The target is a putative phage-related DNA-binding protein from Burkholderiaceae. Its site spans a helix, the following loop, neighbouring strands and a stretch near the C-terminus. All structures here are computed, so every effect on binding is a prediction, not a measurement.

Target sequence: MHRHVDTLPEVGHSRWRQIAPFVGVCRETWRKLCLSGRAPQPIQLSPRCTVWKNTEIHRYLSDPLRYRDG

Starting nanobody: QVQLQESGGGLVQAGGSLRLSCTTSGFTFSRYIDSWFRQAPGEEREFVGAILWTGVMSDYADSVEGRFTISRDNAKNTFYLQMNSLKTEDTAVYYCARIDLGGRPYTSDEEYDVWGQGTQVTVSS

A model of the two together, with the target as the first chain:
Amino acid sequence: MHRHVDTLPEVGHSRWRQIAPFVGVCRETWRKLCLSGRAPQPIQLSPRCTVWKNTEIHRYLSDPLRYRDG
Amino acid sequence: QVQLQESGGGLVQAGGSLRLSCTTSGFTFSRYIDSWFRQAPGEEREFVGAILWTGVMSDYADSVEGRFTISRDNAKNTFYLQMNSLKTEDTAVYYCARIDLGGRPYTSDEEYDVWGQGTQVTVSS
């Protein structure tokens, strides 16, 4: 398989697997950050499909320590 | 102002199950975490579990993981604590609480401004 360096889309939604390479924490830490409001809020599209809004992920990545939901 | 009221406490034998309810009323935050805490006699109040206002994510103290489940019914303004496989060490007054979603540690009882009155759960051997 041949691929370019992946980028996170600017619009739409991404799943954890798409986010993980960019955020630098494990899934459990990400979950706790989301639950506390220090990372973007999850959206449940179906029972097995949780996504995050890409605009919010990029806002988080711009300053992870200061990000607040809202 | 928002008010929280627990119900469903009582006496149950070890190995049994019990479901607590927390009914909310009044004005509240638009985005928040609902939590359960408990306090045994002579002990500090400890975190039991939390759930987002959407119900999408929850977290639990290690001591109850796999035995307790938090759920919510937003149409009834109520969230629940289903307690299974109860042990005598689960005996405590259980409190529901709510915190604004603002980055504060949801496991720290001192961060919560809104509390219920508490309901007693007693697990007999």

Numbering is sequential along each chain, not by an antibody scheme. Initially, binder Leu52, Met57 and Tyr106 gather around target Leu35, binder Leu101 lies across the target's loops, and binder Arg31 pairs with target Asp69. Every mutation is in the binder, and each variant is compared with the parent sequence, the best design so far.

Q: What does p.Val56Ser/p.Asp59Lys/p.Gly103Lys do?

A: It is predicted to weaken binding greatly, with no reliable pose. In the parent, Val56 touches target Pro42 and Gln44, Asp59 forms a salt bridge with target Arg31, and Gly103 shares a backbone hydrogen bond with target Ser36. Lys59 might repel that arginine, but its effect is not isolated.

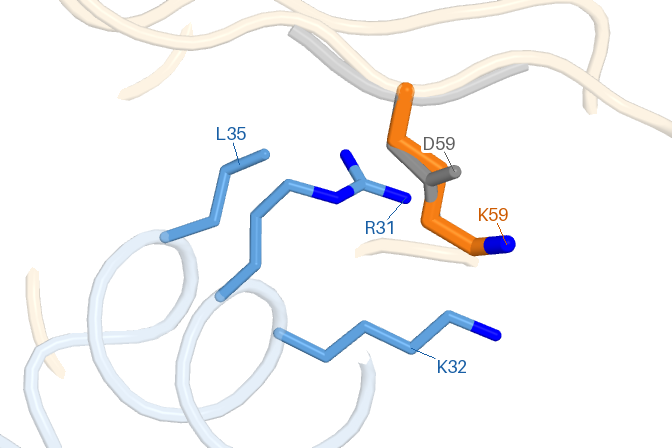
p.Asp59Lys overlaid on the parent's pose, with the old side chain gray, the new one orange, and target Arg31, Lys32 and Leu35 blue. Throughout, dashed lines are the polar contacts of just the one model drawn; only those that persist from model to model count as bonds in the text.

Q: How does p.Arg104Pro in CDR3 fare?

A: The modelled interface deteriorates sharply, and the binder's placement becomes uncertain. Arg104 only grazes target Ser36, so proline may act by restricting the backbone beside Gly103.

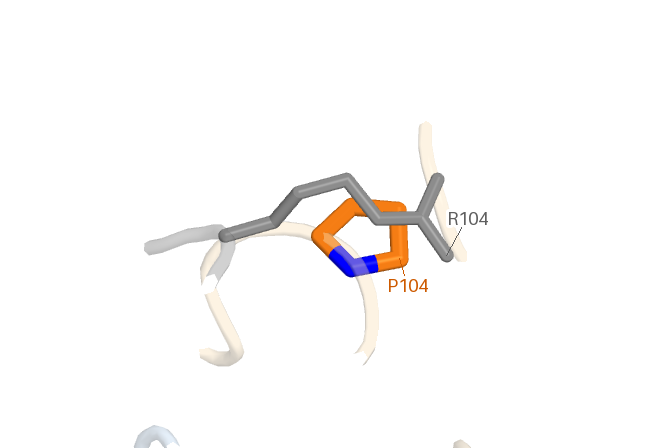
p.Arg104Pro, with no target residue near enough to draw.

Q: What follows from p.Asp59Tyr/p.Gly102Leu/p.Tyr106Ile?

A: It is predicted to be highly deleterious, and no dependable complex emerges. Tyr59 cannot keep the salt bridge to target Arg31, Leu102 adds bulk where glycine skims target Ser36 and Arg68, and Ile106 replaces an aromatic residue lying against target Leu35 and Ser36. Any of these could contribute.

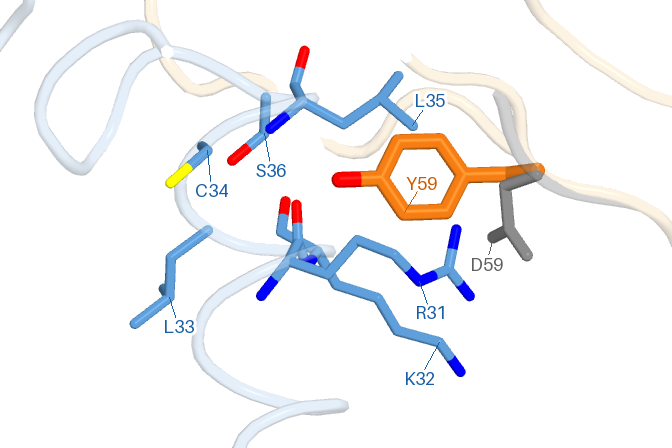
p.Asp59Tyr overlaid on the parent's pose, beside target Arg31 through Ser36.

Q: What about p.Gly103Lys alone?

A: It is predicted to diminish binding severely, leaving the pose unresolved. Glycine's small size and flexibility probably help its backbone reach that of target Ser36.

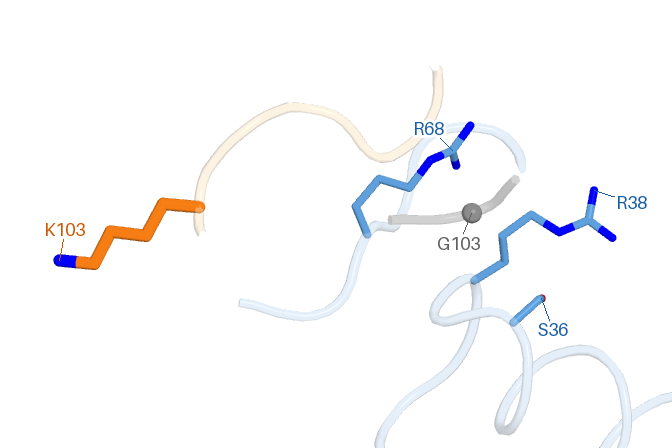
p.Gly103Lys overlaid on the parent's pose, near target Ser36, Arg38 and Arg68.

Q: Does the charge reversal p.Asp100Lys matter?

A: It is predicted to weaken binding greatly, with no trustworthy placement. Asp100 in CDR3 has no persistent target contact, so the contacts do not explain this.

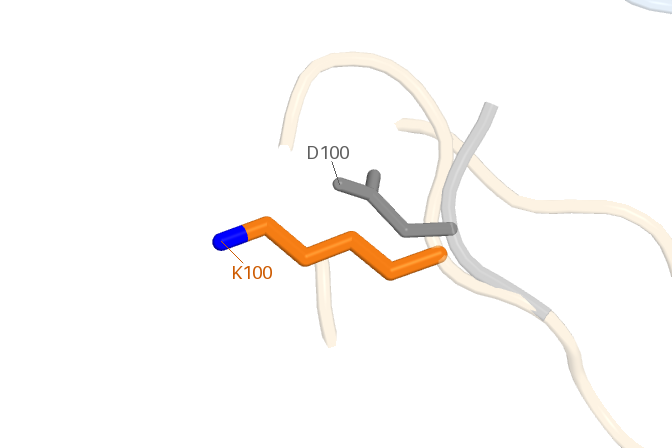
p.Asp100Lys overlaid on the parent's pose, with no target residue in range.

Q: What is the effect of p.Thr54Ser/p.Ser58Thr/p.Arg104Pro?

A: The modelled interface deteriorates badly and cannot be placed reliably. In the parent, Thr54 makes no lasting contact, while Ser58's backbone hydrogen-bonds to target Arg31. Pro104 is damaging alone and could account for the result.

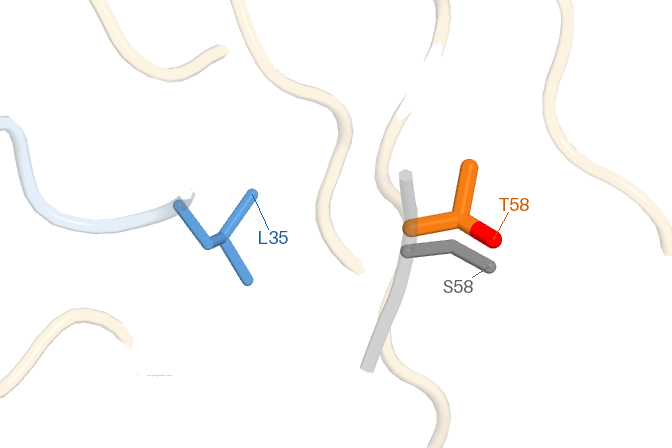
p.Ser58Thr beside target Leu35.

Q: How does p.Asp109Pro compare?

A: It is predicted to be neutral and is not kept. Neither residue steadily touches the target, and this part of CDR3 apparently tolerates proline.

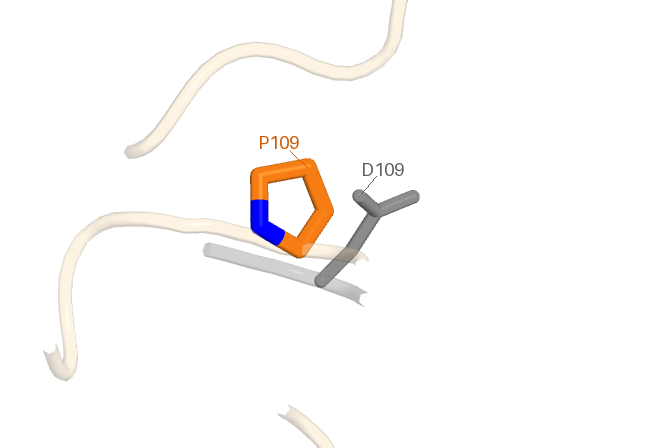
p.Asp109Pro, with no target residue close by.

Q: And p.Pro105Thr?

A: Predicted binding is essentially unchanged, so the parent sequence stays. Neither residue holds a target contact, and proline's rigidity seems dispensable here.

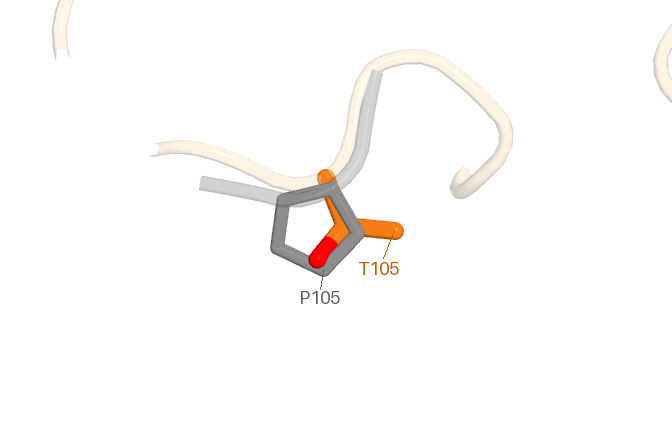
p.Pro105Thr, with no target residue within drawing distance.

Q: What happens with p.Ser58Leu in CDR2?

A: It is predicted to be strongly deleterious, giving no credible pose. Ser58 bonds to target Arg31 through its backbone, which leucine also offers, so the larger hydrophobic side chain may simply fit poorly.

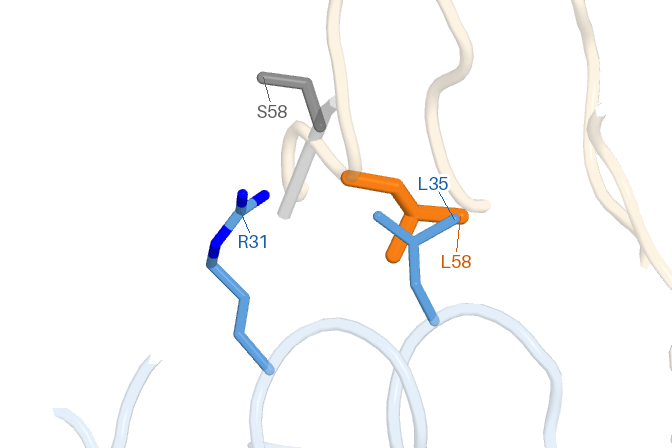
p.Ser58Leu overlaid on the parent's pose, near target Arg31 and Leu35.

Q: What does p.Leu52Phe/p.Asp59Val/p.Gly103Glu do?

A: It is predicted to diminish binding sharply, and the new contacts cannot be read. It enlarges a side chain nestled against target Leu35 and Pro42, removes the charge paired with target Arg31, and replaces the glycine bonded to target Ser36. Their effects cannot be separated.

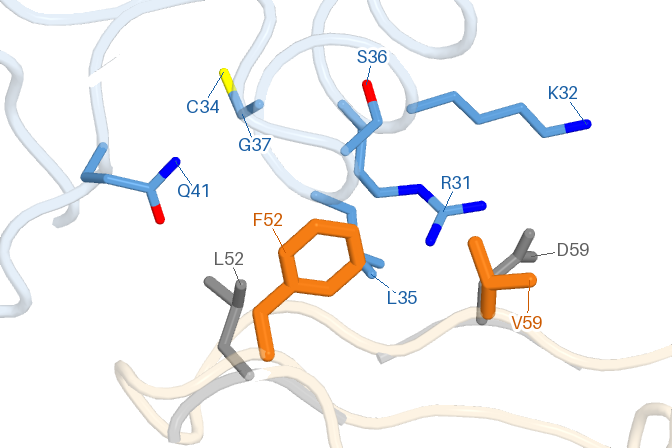
p.Leu52Phe/p.Asp59Val overlaid on the parent's pose, with target residues including Arg31, Leu35 and Gln41.

Q: How does p.Thr54Asn fare?

A: It is predicted to strengthen binding and becomes the parent sequence. Thr54 has no stable contact, whereas Asn54 hydrogen-bonds to the backbone of target Pro42, plausibly because its amide reaches farther. Neighbouring binder Trp53 also switches from packing against target Gln41 to hydrogen-bonding with it.

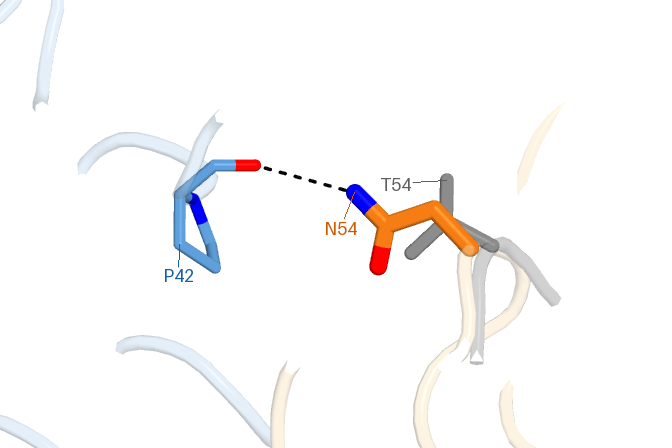
p.Thr54Asn beside target Pro42.

Q: With Asn54 carried forward, what does p.Gly103Lys/p.Arg104Pro/p.Glu110Ser do?

A: The modelled interface deteriorates severely, leaving no convincing pose. In this parent, Gly103's backbone bonds to target Ser36 and Arg38, Arg104 brushes target Ser36, and Glu110 lacks a steady contact. The first two mutations are each damaging alone, so little is learned about Ser110.

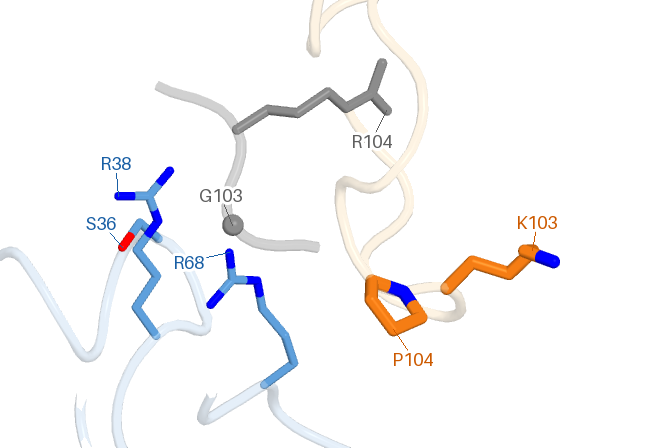
p.Gly103Lys/p.Arg104Pro overlaid on the parent's pose, near target Ser36, Arg38 and Arg68.

Q: What about p.Val56Ala/p.Ser58Thr/p.Tyr106Phe?

A: It is predicted to weaken binding. Ala56 still touches target Pro42 but loses target Gln44, and binder Asp59 now sits near the like-charged target Glu28. Thr58 keeps the backbone bond to target Arg31, and Phe106 keeps the packing against target Leu35 and Ser36. Lost packing and charge repulsion are plausible causes, though no mutation is isolated.

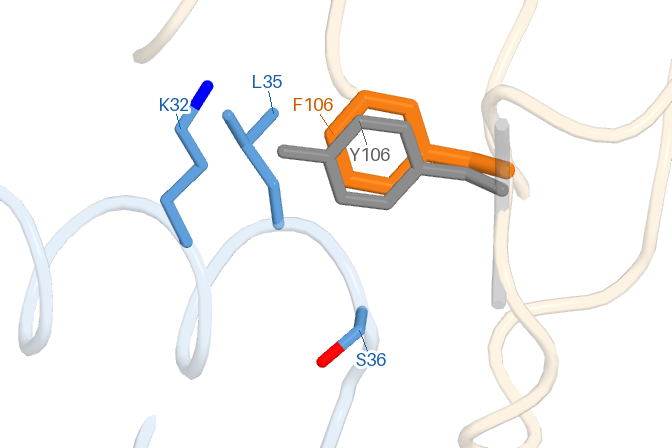
p.Tyr106Phe with target Lys32, Leu35 and Ser36.

Q: How does p.Gly103Lys alone behave in the Asn54 parent?

A: It is again predicted to be highly deleterious, with an uncertain pose. Lysine may disturb the backbone bonds to target Ser36 and Arg38 while bringing positive charge toward target Arg38 and Arg68.

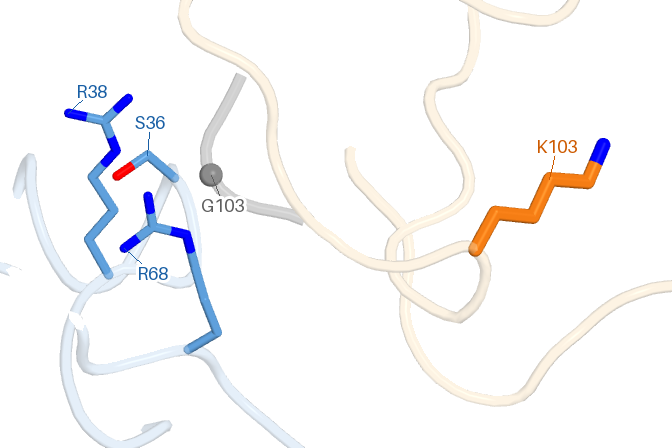
p.Gly103Lys overlaid on the parent's pose, beside target Ser36, Arg38 and Arg68.

Q: And p.Arg104Pro in this parent?

A: It is predicted to diminish binding greatly, yielding no dependable complex. The arginine's contact with target Ser36 is marginal, which again suggests an effect on loop shape.

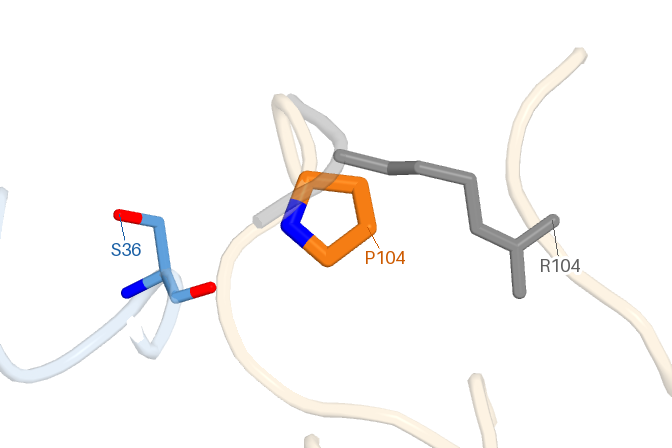
p.Arg104Pro overlaid on the parent's pose, near target Ser36.

Q: What follows from p.Phe29Ser/p.Ile33Thr/p.Ser58Thr?

A: It is predicted to boost binding greatly, and all three mutations join the parent sequence. In CDR1, Ile33's packing against target Leu35 gives way to a hydrogen bond from Thr33 to that residue's backbone, while position 29 has no steady contact before or after. Thr58 loses the bond to target Arg31 and only grazes it and target Leu35. Binder Tyr106 gains packing against target Lys32. A small hydroxyl-bearing residue suits an exposed backbone, making Thr33 a plausible contributor, but the credit belongs to the combination.

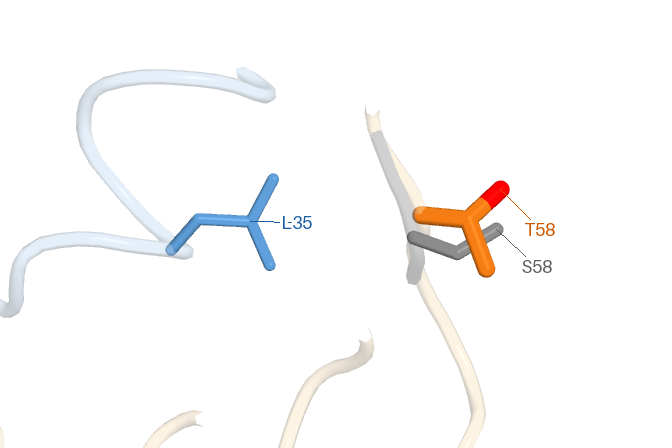
p.Ser58Thr next to target Leu35.

Q: What does p.Trp53Leu do to this parent?

A: The modelled interface deteriorates drastically, and no reliable placement remains. Leucine has neither tryptophan's broad ring nor its indole NH, so losing the hydrogen bond to target Gln41 may be part of the cause.

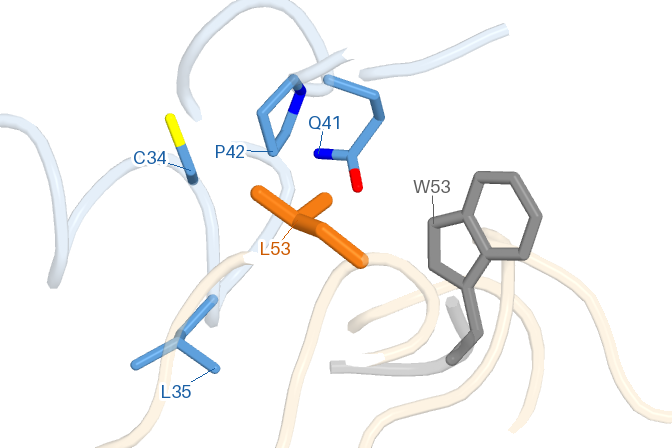
p.Trp53Leu overlaid on the parent's pose, with target Cys34, Leu35, Gln41 and Pro42.

Q: How does p.Thr58Asp fare?

A: It is predicted to weaken binding greatly, although Asp58 regains the backbone bond to target Arg31. Elsewhere, binder Leu101 loses its packing against target Gly37, and binder Gly102 loses its backbone bond to target Arg68. The local gain may come at the cost of CDR3's fit.

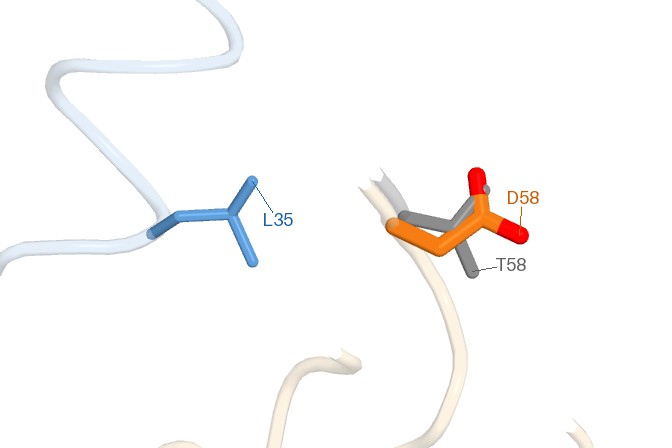
p.Thr58Asp beside target Leu35.

Q: What does p.Gly103Lys do alongside Ser29, Thr33, Asn54 and Thr58?

A: It is predicted to be deleterious, though less severely than before. Lys103 only brushes target Ser36 and Arg38. Binder Gly102 takes over both backbone bonds but gives up its own to target Arg68, suggesting that the loop compensates only partly.

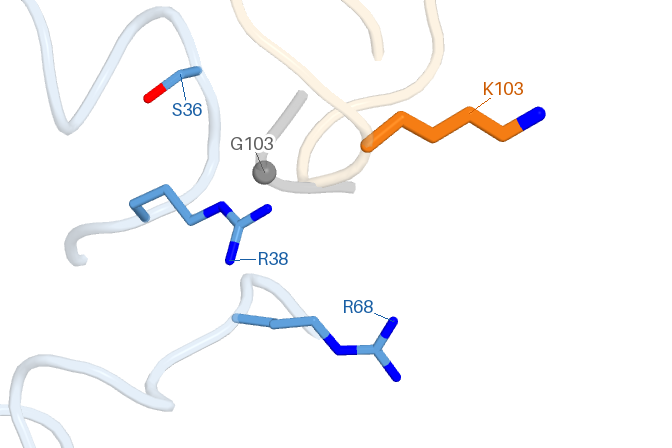
p.Gly103Lys with target Ser36, Arg38 and Arg68.

The best design overall carries p.Phe29Ser/p.Ile33Thr/p.Thr54Asn/p.Ser58Thr. It is predicted to bind far better than the start, with a confidently modelled interface.

Final sequence: QVQLQESGGGLVQAGGSLRLSCTTSGFTSSRYTDSWFRQAPGEEREFVGAILWNGVMTDYADSVEGRFTISRDNAKNTFYLQMNSLKTEDTAVYYCARIDLGGRPYTSDEEYDVWGQGTQVTVSS

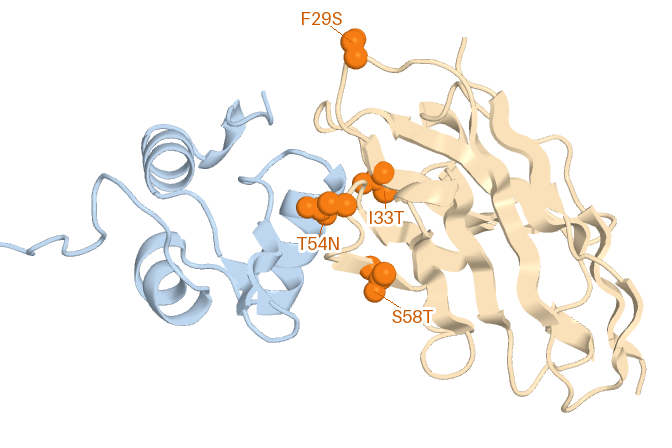
The final complex, with the target pale blue, the binder pale orange and the side chains that differ from the start as orange spheres.

Against this target, the predictions favor a hydrophobic centre ringed by hydrogen bonds. Binder Leu52, Val56, Met57 and Tyr106 cover the patch around target Leu35 and Pro42, while binder Leu101 rests against target Ser36, Gly37, Gln41 and Asp69. Small, neutral polar residues, Thr33 and Asn54, reach the backbones of target Leu35 and Pro42. Binder Trp53 offers an aromatic hydrogen-bond donor to target Gln41, and binder Arg31 a positive charge to target Asp69. Glycines at binder positions 102 and 103 supply backbone bonds to target Ser36, Arg38 and Arg68.

In the binder, the predictions disfavor lysine at 100 or 103, proline at 104, leucine at 53, and leucine or aspartate at 58, where serine or threonine is accommodated. They favor preserving CDR3 from Asp100 to Arg104, even where its side chains hardly meet the target.